Engineer: What chemical problem does this site pose for a binder?

Analyst: The target is the pheromone-binding protein Gp-9-like isoform X1 from the ant Wasmannia auropunctata. Its site is mostly helical and greasy, rich in leucine, methionine, valine and phenylalanine, but lysines, arginines and acids fringe it. A binder has to bury oily side chains in the middle and match charges at the rim. Everything here, structures and binding outcomes alike, is computed from models and has not been tested at the bench.

Engineer: Which sequences are we starting from?

Analyst: The target chain, possibly one domain of the protein, is: MSKTDVQICFNKTNVNLTDLMMMDQLVNDEVQTASINNSALKVSCLFACLLQKKGLMVGTNINVERMKEEMDNKSHLNTKDIAVRNNILDICIDRVKSKTNECDVILKLVLCVIAETKRYHKSIIR

The starting minibinder, three helices with a loop at the front, is: MFPFLSQQELVRRIIDVFRRLRRRRRRRRGRRGRGRERREDEDPLLIAFLLFLAQFMSKEEIQDFIEVLEELYDEE

The two are predicted to dock like this:
């Protein structure tokens, strides 16, 4: 993925600094259950475009096995942490696989990962 | 703590750039009018998106993303 690819994605989605500033407005308290605002969806389109430029997403289909490989190449997690990460990713990918809009896929995927990570931490922190 | 968070330092750099550009934009639009503003910015969704994306990006790609973000500020 080149700098030009990043520029293309920003232009295609028309994401600007205002969108990045506004995506957290009115949703801070309940990220997992928060209403989706237009800025968050627009940023999700940007991220979908970036993943497509990387070949990790084709249309609405996400190559979860390649995602896992990319994550492994960039991190030094122990075996237990890798298993937790992969399980959360598998759950969330399955949850979004029926969606037909690529922006919505990414938005719901990120929200799912946040929620499942939060759930996992609650189960071990007590 | 967060078992799959990697490249946190690079994500922190992106957040710092974003916060600097946000402050610069506010000044360019003039004063907010009322006394001291809270400087506490909570961006949990933005941070989550950036951490997720960073898992699939090289250090060079993250730098390219930062450069494009800075160019967006210059458009304004």
């Amino acid at each position: 993925m080149s700098k030009t690819d990043v520029q293309i994605c920003f232009n295609k989605t028309n994401v600007n600094l205002t969108d990045l500033m506004m995506m957290d407005q009115l949703v801070n308290d309940e990220v997992q259950t928060a209403s989706i605002n237009n800025s968050a969806l627009k940023v999700s389109c940007l991220f979908a475009c970036l993943l497509q430029k990387k070949g990790l997403m084709v249309g609405t289909n996400i190559n979860v096995e390649r995602m896992k490989e990319e994550m492994d190449n960039k991190s030094h997690l122990n075996t237990k942490d890798i298993a937790v990460r992969n399980n959360i990713l598998d759950i969330c990918i399955d949850r979004v696989k029926s969606k037909t809009n690529e922006c919505d896929v990414i938005l719901k995927l990120v929200l799912c990962v946040i929620a499942e990570t939060k759930r996992y931490h609650k189960s071990i922190i007590r | 703590m967060f078992p799959f968070l990697s490249q946190q330092e690079l994500v922190r750099r992106i957040i710092d750039v974003f916060r600097r550009l946000r402050r610069r934009r506010r000044r360019r639009r003039g004063r907010r009018g009322r006394g001291r503003e809270r400087r506490e910015d909570e961006d949990p969704l933005l941070i989550a998106f950036l951490l997720f994306l960073a898992q699939f990006m090289s250090k060079e790609e993250i730098q390219d993303f930062i450069e494009v973000l800075e160019e967006l500020y210059d458009e304004e």

Engineer: The first round is P44F+E61M, one edit in the loop before helix 2 and one on helix 3. True or false: this variant binds the target less tightly than the starting design does.

Analyst: True; it is predicted to bind far less tightly, so the start remains the running best. Binder Glu61 had a salt bridge with the target's Lys54 and a hydrogen bond to the backbone of its Met1. Met61 only packs against those two residues, since an uncharged side chain cannot pair with a lysine. Pro44 had packed on the target's Asp24; Phe44 moves to Val27 and Lys118, and nearby backbone hydrogen bonds to Asp24 disappear. The round doesn't separate the two edits.

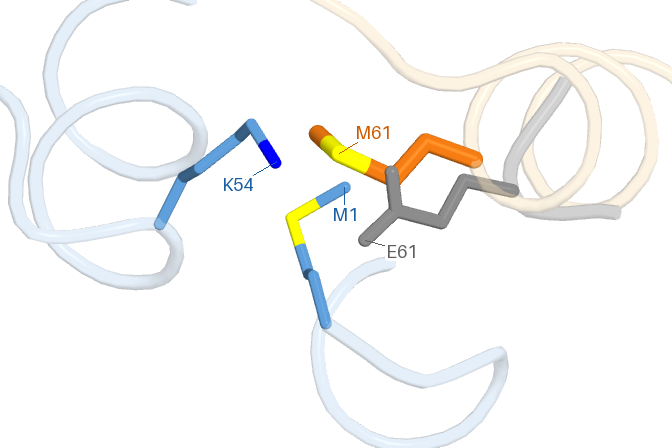
Close-up of E61M with the target's Met1 and Lys54; the old side chain is gray, the new one orange and the target's residues blue. The close-ups each come from a single predicted structure, whose polar contacts are dashed; the text follows the consensus of the predictions, so the two can differ.

Engineer: Next is F4L+L53F+F56W, the first in the front loop and the others on helix 2. Would it likely compromise the hold of the binder on the target?

Analyst: Unlikely; the predicted hold stays about the same, and the start is kept. Phe56 packs among the target's Leu51, Leu56, Met67 and Met71. Trp56 keeps most of that and adds a hydrogen bond to the backbone of Met67. Phe53 still packs on Phe47, and Leu4 trades Arg85 and Val113 for Asp81, Val84 and Tyr120. All three replacements are still hydrophobic, which may be why little changes.

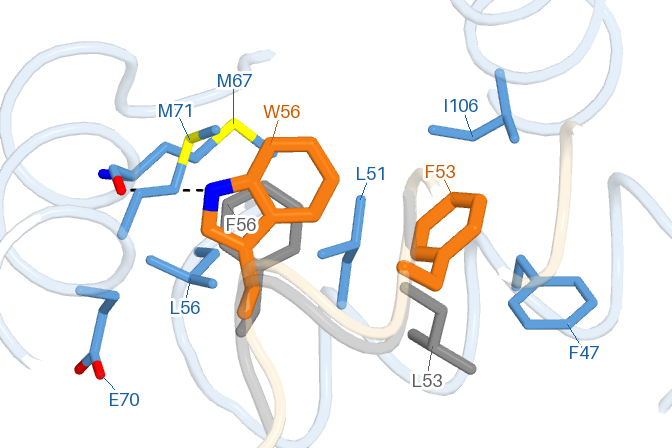
Close-up of F56W and L53F with the target's Phe47, Leu51, Leu56, Met67, Glu70, Met71 and Ile106.

Engineer: Then F2E+L21M+L69P: front loop, helix 1, helix 3. Would this variant be a stronger or a weaker candidate for binding the target?

Analyst: Weaker, it seems, and by a wide predicted margin; the start stands. The model no longer places this binder reliably, so there are no new contacts to read. Before, Phe2 sat at the margin of Thr117 and His121, Leu21 packed on Leu17, and Leu69 was just within reach of Leu20. Proline tends to break helices, so L69P is a plausible culprit, but the round cannot prove it.

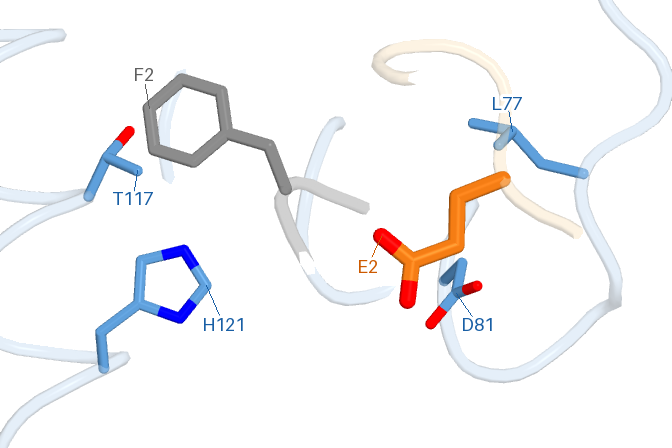
Close-up of F2E, with the variant laid onto the earlier design's pose, near the target's Leu77, Asp81, Thr117 and His121.

Engineer: Now P3L+E67D+L72R, one in the front loop and two on helix 3. True or false: it binds the target less tightly than the running best does.

Analyst: False; it is predicted to bind more tightly, and all three edits are carried forward. Pro3 had hardly met the target, whereas Leu3 packs on Asp81, Arg85, Thr117 and Tyr120. Arg72 still packs on Phe10, as Leu72 did, and adds a hydrogen bond to Asn11. Asp67 gives up Glu67's salt bridge with Lys3, perhaps because its side chain is shorter. The gains appear to outweigh that loss, though the edits' shares are unknown.

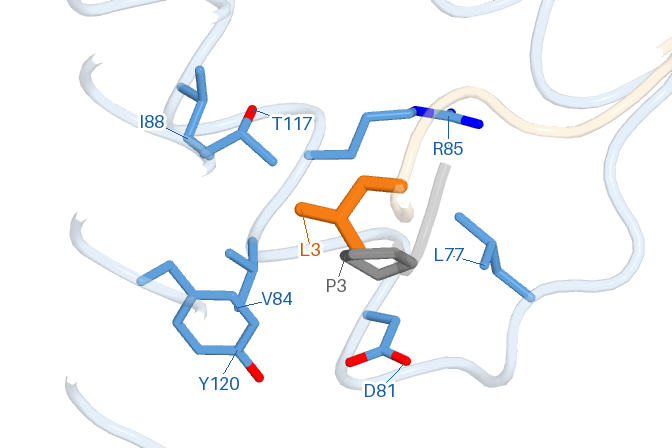
Close-up of P3L with the target's Leu77, Asp81, Val84, Arg85, Ile88, Thr117 and Tyr120.

Engineer: On that new design, M1R+F56A+L69D. Would it likely compromise the hold?

Analyst: Yes, likely compromising it badly, by prediction; the running best is unchanged. Again the binder has no dependable modeled position. Met1 had packed on the target's Ile114, and Phe56 had filled a greasy patch around Leu51, Leu56, Met67 and Met71. Alanine is too small to fill that space, and the other two edits put charge where there was oil. Any of them could contribute.

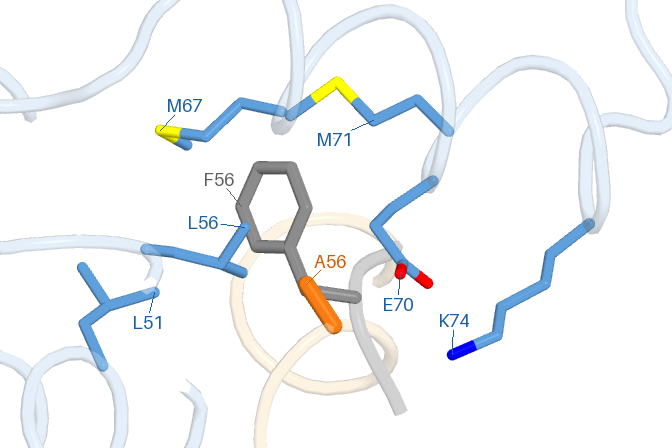
Close-up of F56A with the target's Leu51, Leu56, Met67, Glu70, Met71 and Lys74.

Engineer: Q55M+E71D+R72D, with position 55 on helix 2 and the others on helix 3. Stronger or weaker?

Analyst: Weaker, it seems, and far weaker in the prediction, so nothing is carried forward. Met55 still packs on the target's Met71, as Gln55 did. The visible damage is on helix 3: Glu71 loses its salt bridge with Lys3 when shortened to Asp, and Asp72 has neither Arg72's packing on Phe10 nor its hydrogen bond to Asn11. Those losses probably matter, but they arrive together.

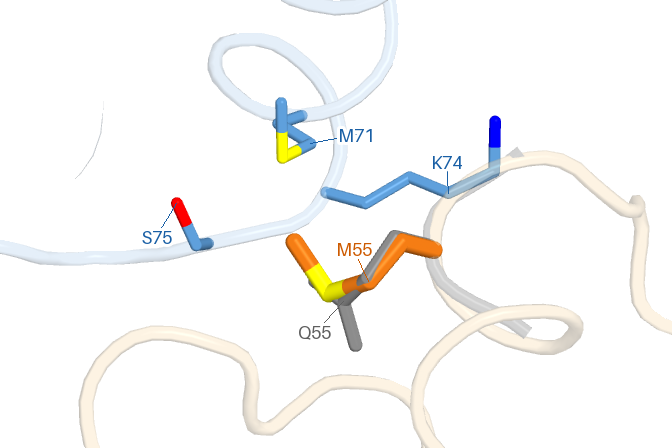
Close-up of Q55M with the target's Met71, Lys74 and Ser75.

Engineer: Q7Y+R25K, a front-loop edit and a helix 1 edit. True or false: it binds less tightly than the running best does.

Analyst: True, it is predicted to bind less tightly, and the running best stays. The edited positions don't explain it: Tyr7 still packs on the target's Lys74, and Lys25 keeps the hydrogen bond to Thr18 while adding packing on Met21. Elsewhere, Leu3 loses Arg85 and Phe52 loses Leu89, but why is unclear.

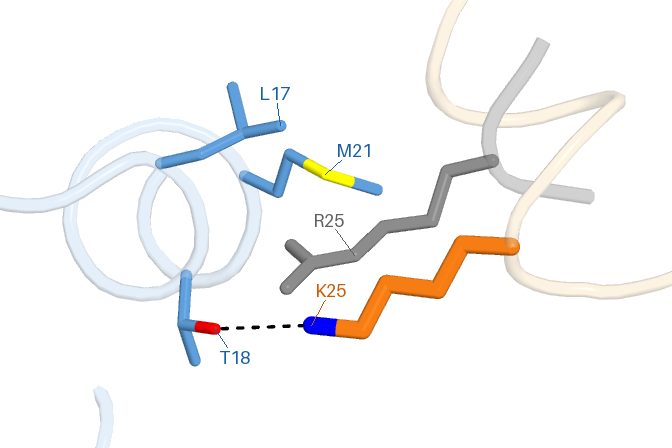
Close-up of R25K with the target's Leu17, Thr18 and Met21.

Engineer: F18V+R22G, both on helix 1. Would this pair likely compromise the hold?

Analyst: Unlikely; the hold would probably tighten, and this becomes the running best. Val18 still packs on the target's Leu20 despite being smaller than Phe18. Gly22 gives up most of Arg22's packing on Met21. Meanwhile the binder's Arg19 gains a salt bridge with Asp24, and Phe2 reaches Ile124. Backbone hydrogen bonds from Leu45 and Leu46 to Asp24 are lost. Trimming bulk may let the helix settle differently, but the pair can't be split.

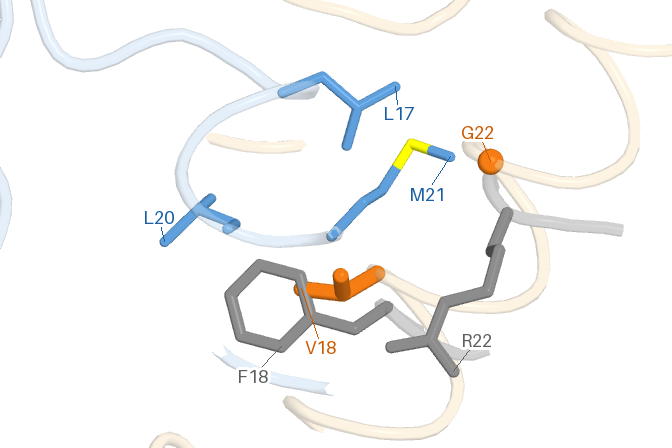
Close-up of F18V and R22G with the target's Leu17, Leu20 and Met21.

Engineer: D43G+Q55N, in the loop before helix 2 and on helix 2 itself. Stronger or weaker?

Analyst: Neither; it seems equivalent in the prediction, and the running best is kept. Asp43 lies at the edge of the target's Leu26, Val27 and Asn28, so there is little to lose. Asn55 keeps Gln55's packing on Met71 and the hydrogen bond from its own backbone to Lys74, which doesn't depend on the side chain. Contacts in the front loop reshuffle without a clear net effect.

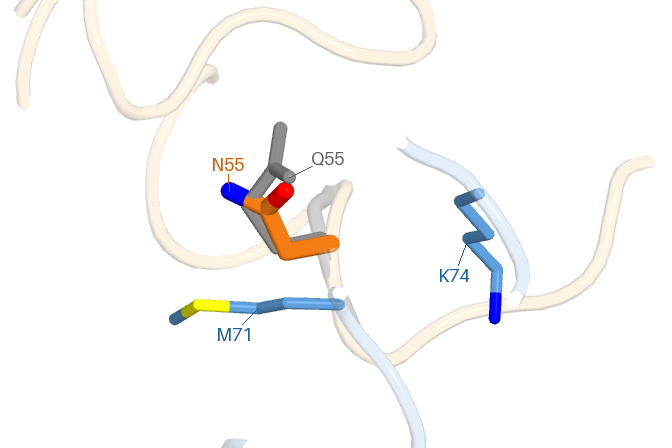
Close-up of Q55N with the target's Met71 and Lys74.

Engineer: P44S+Q55N. True or false: it binds less tightly than the running best does.

Analyst: False; predicted binding is roughly equal, and neither edit is adopted. Ser44 packs on the target's Asp24 as Pro44 did and adds a hydrogen bond to it, as a small polar side chain can beside an acid. Asn55 again keeps its contacts. The extra hydrogen bond brings no visible gain.

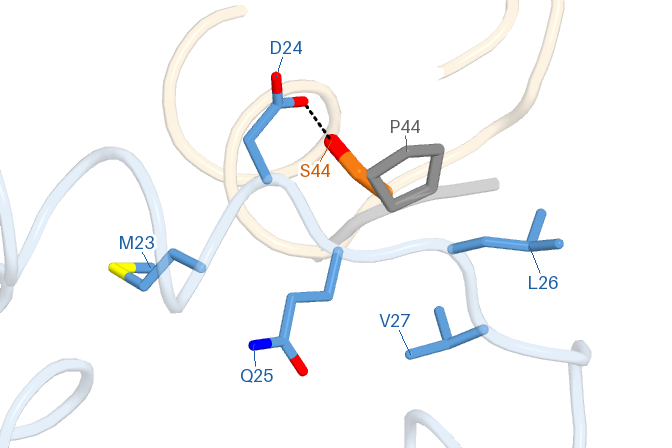
Close-up of P44S with the target's Met23, Asp24, Gln25, Leu26 and Val27.

Engineer: R26M+F56R, on helices 1 and 2. Would it likely compromise the hold?

Analyst: Yes, likely compromising it severely, by prediction; the running best stays. Arg56 forms a salt bridge with the target's Glu70, but it also sits near the like charges of Lys54 and Arg66 and loses Phe56's packing on Leu51, Leu56, Met67 and Met71. One charge pair probably doesn't repay that greasy contact. Met26 also loses Arg26's packing on Met21, so the blame may be shared.

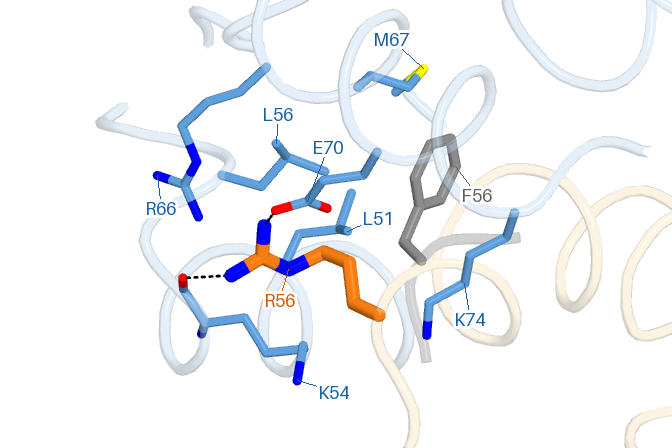
Close-up of F56R with the target's Leu51, Lys54, Leu56, Arg66, Met67, Glu70 and Lys74.

Engineer: R36A+P44S, both in loops. Stronger or weaker?

Analyst: Neither; it seems equivalent in the prediction, so the running best is retained. Position 36 has no steady contact with the target either before or after, which fits its apparent indifference. Ser44 repeats its hydrogen bond to Asp24, again without a gain.

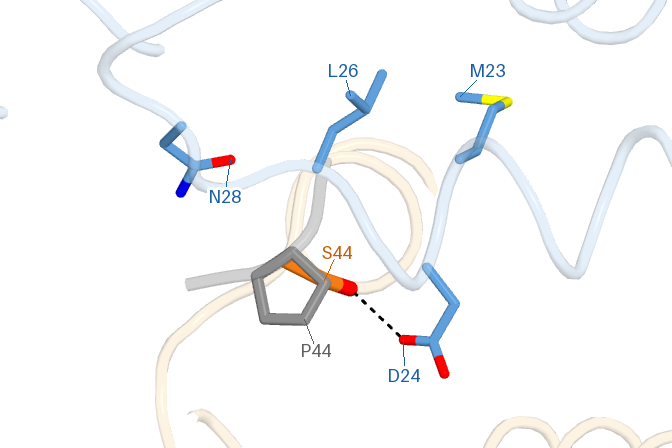
Close-up of P44S with the target's Met23, Asp24, Leu26 and Asn28.

Engineer: R25Q+P44S, the first on helix 1. True or false: it binds less tightly than the running best does.

Analyst: False; binding is predicted to be roughly equal, and the design carried forward is the same as before. Gln25 packs on the target's Leu17 just as Arg25 did, so the positive charge seems unnecessary there. Ser44 behaves as it has already.

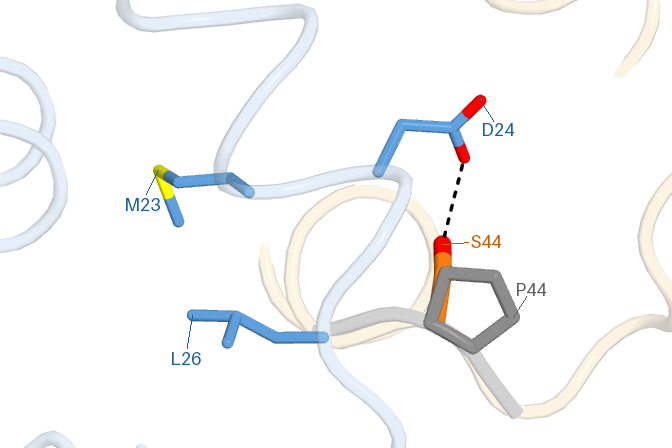
Close-up of P44S with the target's Met23, Asp24 and Leu26.

Engineer: F2W+D43T, both in loops. Would it likely compromise the hold?

Analyst: Unlikely; the predicted hold stays about the same, and the running best is not replaced. Trp2 keeps Tyr120 and His121, gains Asp81, and loses Thr117 and Ile124. One large aromatic replaces another, which may explain the balance. Thr43 stays at the margin, as Asp43 was.

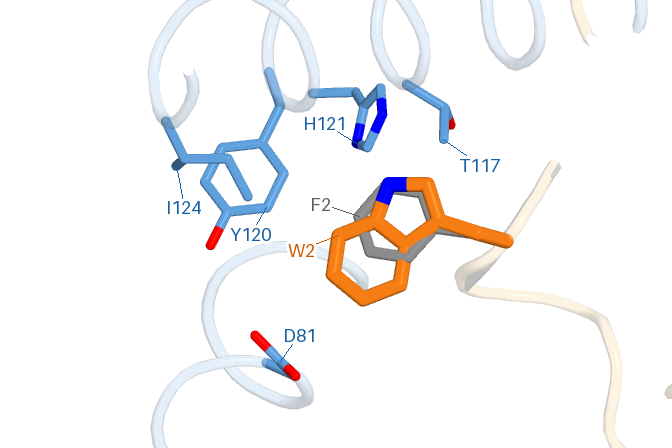
Close-up of F2W with the target's Asp81, Thr117, Tyr120, His121 and Ile124.

Engineer: D43G+P44S+Y73F, the last on helix 3. Stronger or weaker?

Analyst: Neither; it seems equivalent by prediction, and the running best holds. Tyr73 packs on the target's Phe10, Asn16 and Leu17 and hydrogen-bonds to the backbone of Val15. Phe73 has no hydroxyl and loses that bond, but keeps all the packing, which probably matters more.

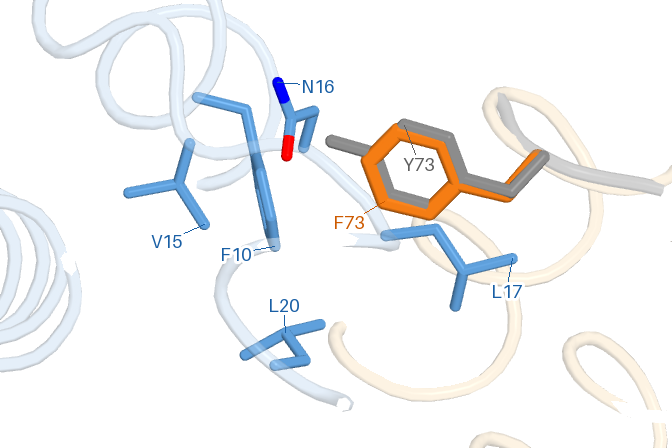
Close-up of Y73F with the target's Phe10, Val15, Asn16, Leu17 and Leu20.

Engineer: L3Q+L21A, front loop and helix 1. True or false: it binds less tightly than the running best does.

Analyst: True, it is predicted to bind less tightly, so both edits are dropped. Leu3 had packed on the target's Leu77, Asp81, Arg85, Thr117 and Tyr120; Gln3 keeps no steady contact. Ala21 still packs on Leu17, though it is smaller. Losing the oily side chain at position 3 is the likelier cause, but not an isolated one.

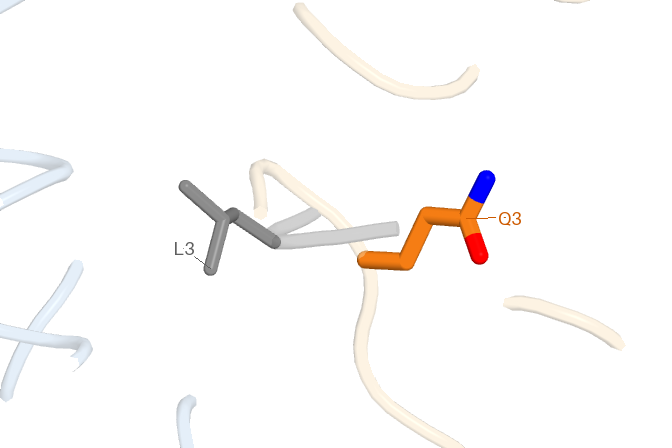
Close-up of L3Q, with the old binder laid onto the new pose and no target residue close enough to be drawn.

Engineer: S6I+R19S+F65P, on the front loop, helix 1 and helix 3. Would it likely compromise the hold?

Analyst: Yes, likely compromising it severely, by prediction; the running best is untouched. The model finds no trustworthy placement. Phe65 had packed on the target's Phe10, Leu46 and Leu50, and proline both removes that aromatic ring and tends to disrupt a helix. Ser19 cannot form Arg19's salt bridge with Asp24, and Ser6 had packed on Lys74. The three effects can't be separated.

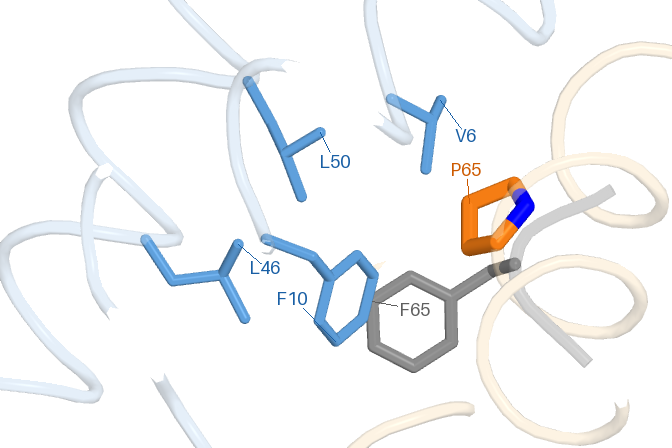
Close-up of F65P with the target's Val6, Phe10, Leu46 and Leu50.

Engineer: Which design is the overall best, then?

Analyst: The one carrying P3L+E67D+L72R and F18V+R22G, predicted to bind far better than the start. Its sequence is: MFLFLSQQELVRRIIDVVRRLGRRRRRRRGRRGRGRERREDEDPLLIAFLLFLAQFMSKEEIQDFIDVLEERYDEE

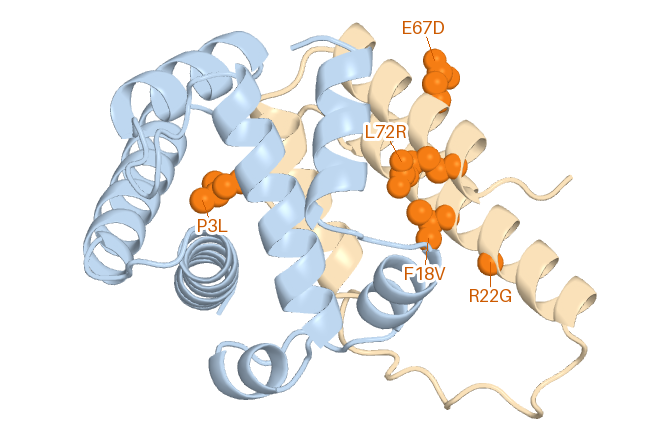
The whole final complex, with the target pale blue, the binder pale orange and the side chains that differ from the start shown as orange spheres.

Engineer: So what does this target want from a binder?

Analyst: The predictions favor a greasy core on helix 2, where Leu45, Leu46, Phe49, Phe52, Leu53 and Phe56 meet the target's hydrophobic surface. Position 56 seems to want a large aromatic: Trp is tolerated, while Ala and Arg appear only in much weaker variants, always alongside other edits. On helix 3, Phe65, Val68 and Tyr73 gather around the target's Phe10, and Phe also serves at 73.

At the rim, charges should match. Glu61 faces Lys54, Glu71 faces Lys3 and Arg19 faces Asp24; the variants that lose these pairs fare much worse, though never through one edit alone. The salt bridge from position 67 looks dispensable. Arg72 suits the spot beside Phe10 and Asn11 better than Asp does, as far as combined edits can show.

In the front loop, position 3 favors Leu over Pro or Gln, and position 2 accepts Phe or Trp. Position 44 takes Pro or Ser equally well, while Phe there belongs to a much weaker pair. Positions 36 and 43 look permissive. What to avoid is proline within the helices, charge in the greasy core, and the loss of several rim contacts at once.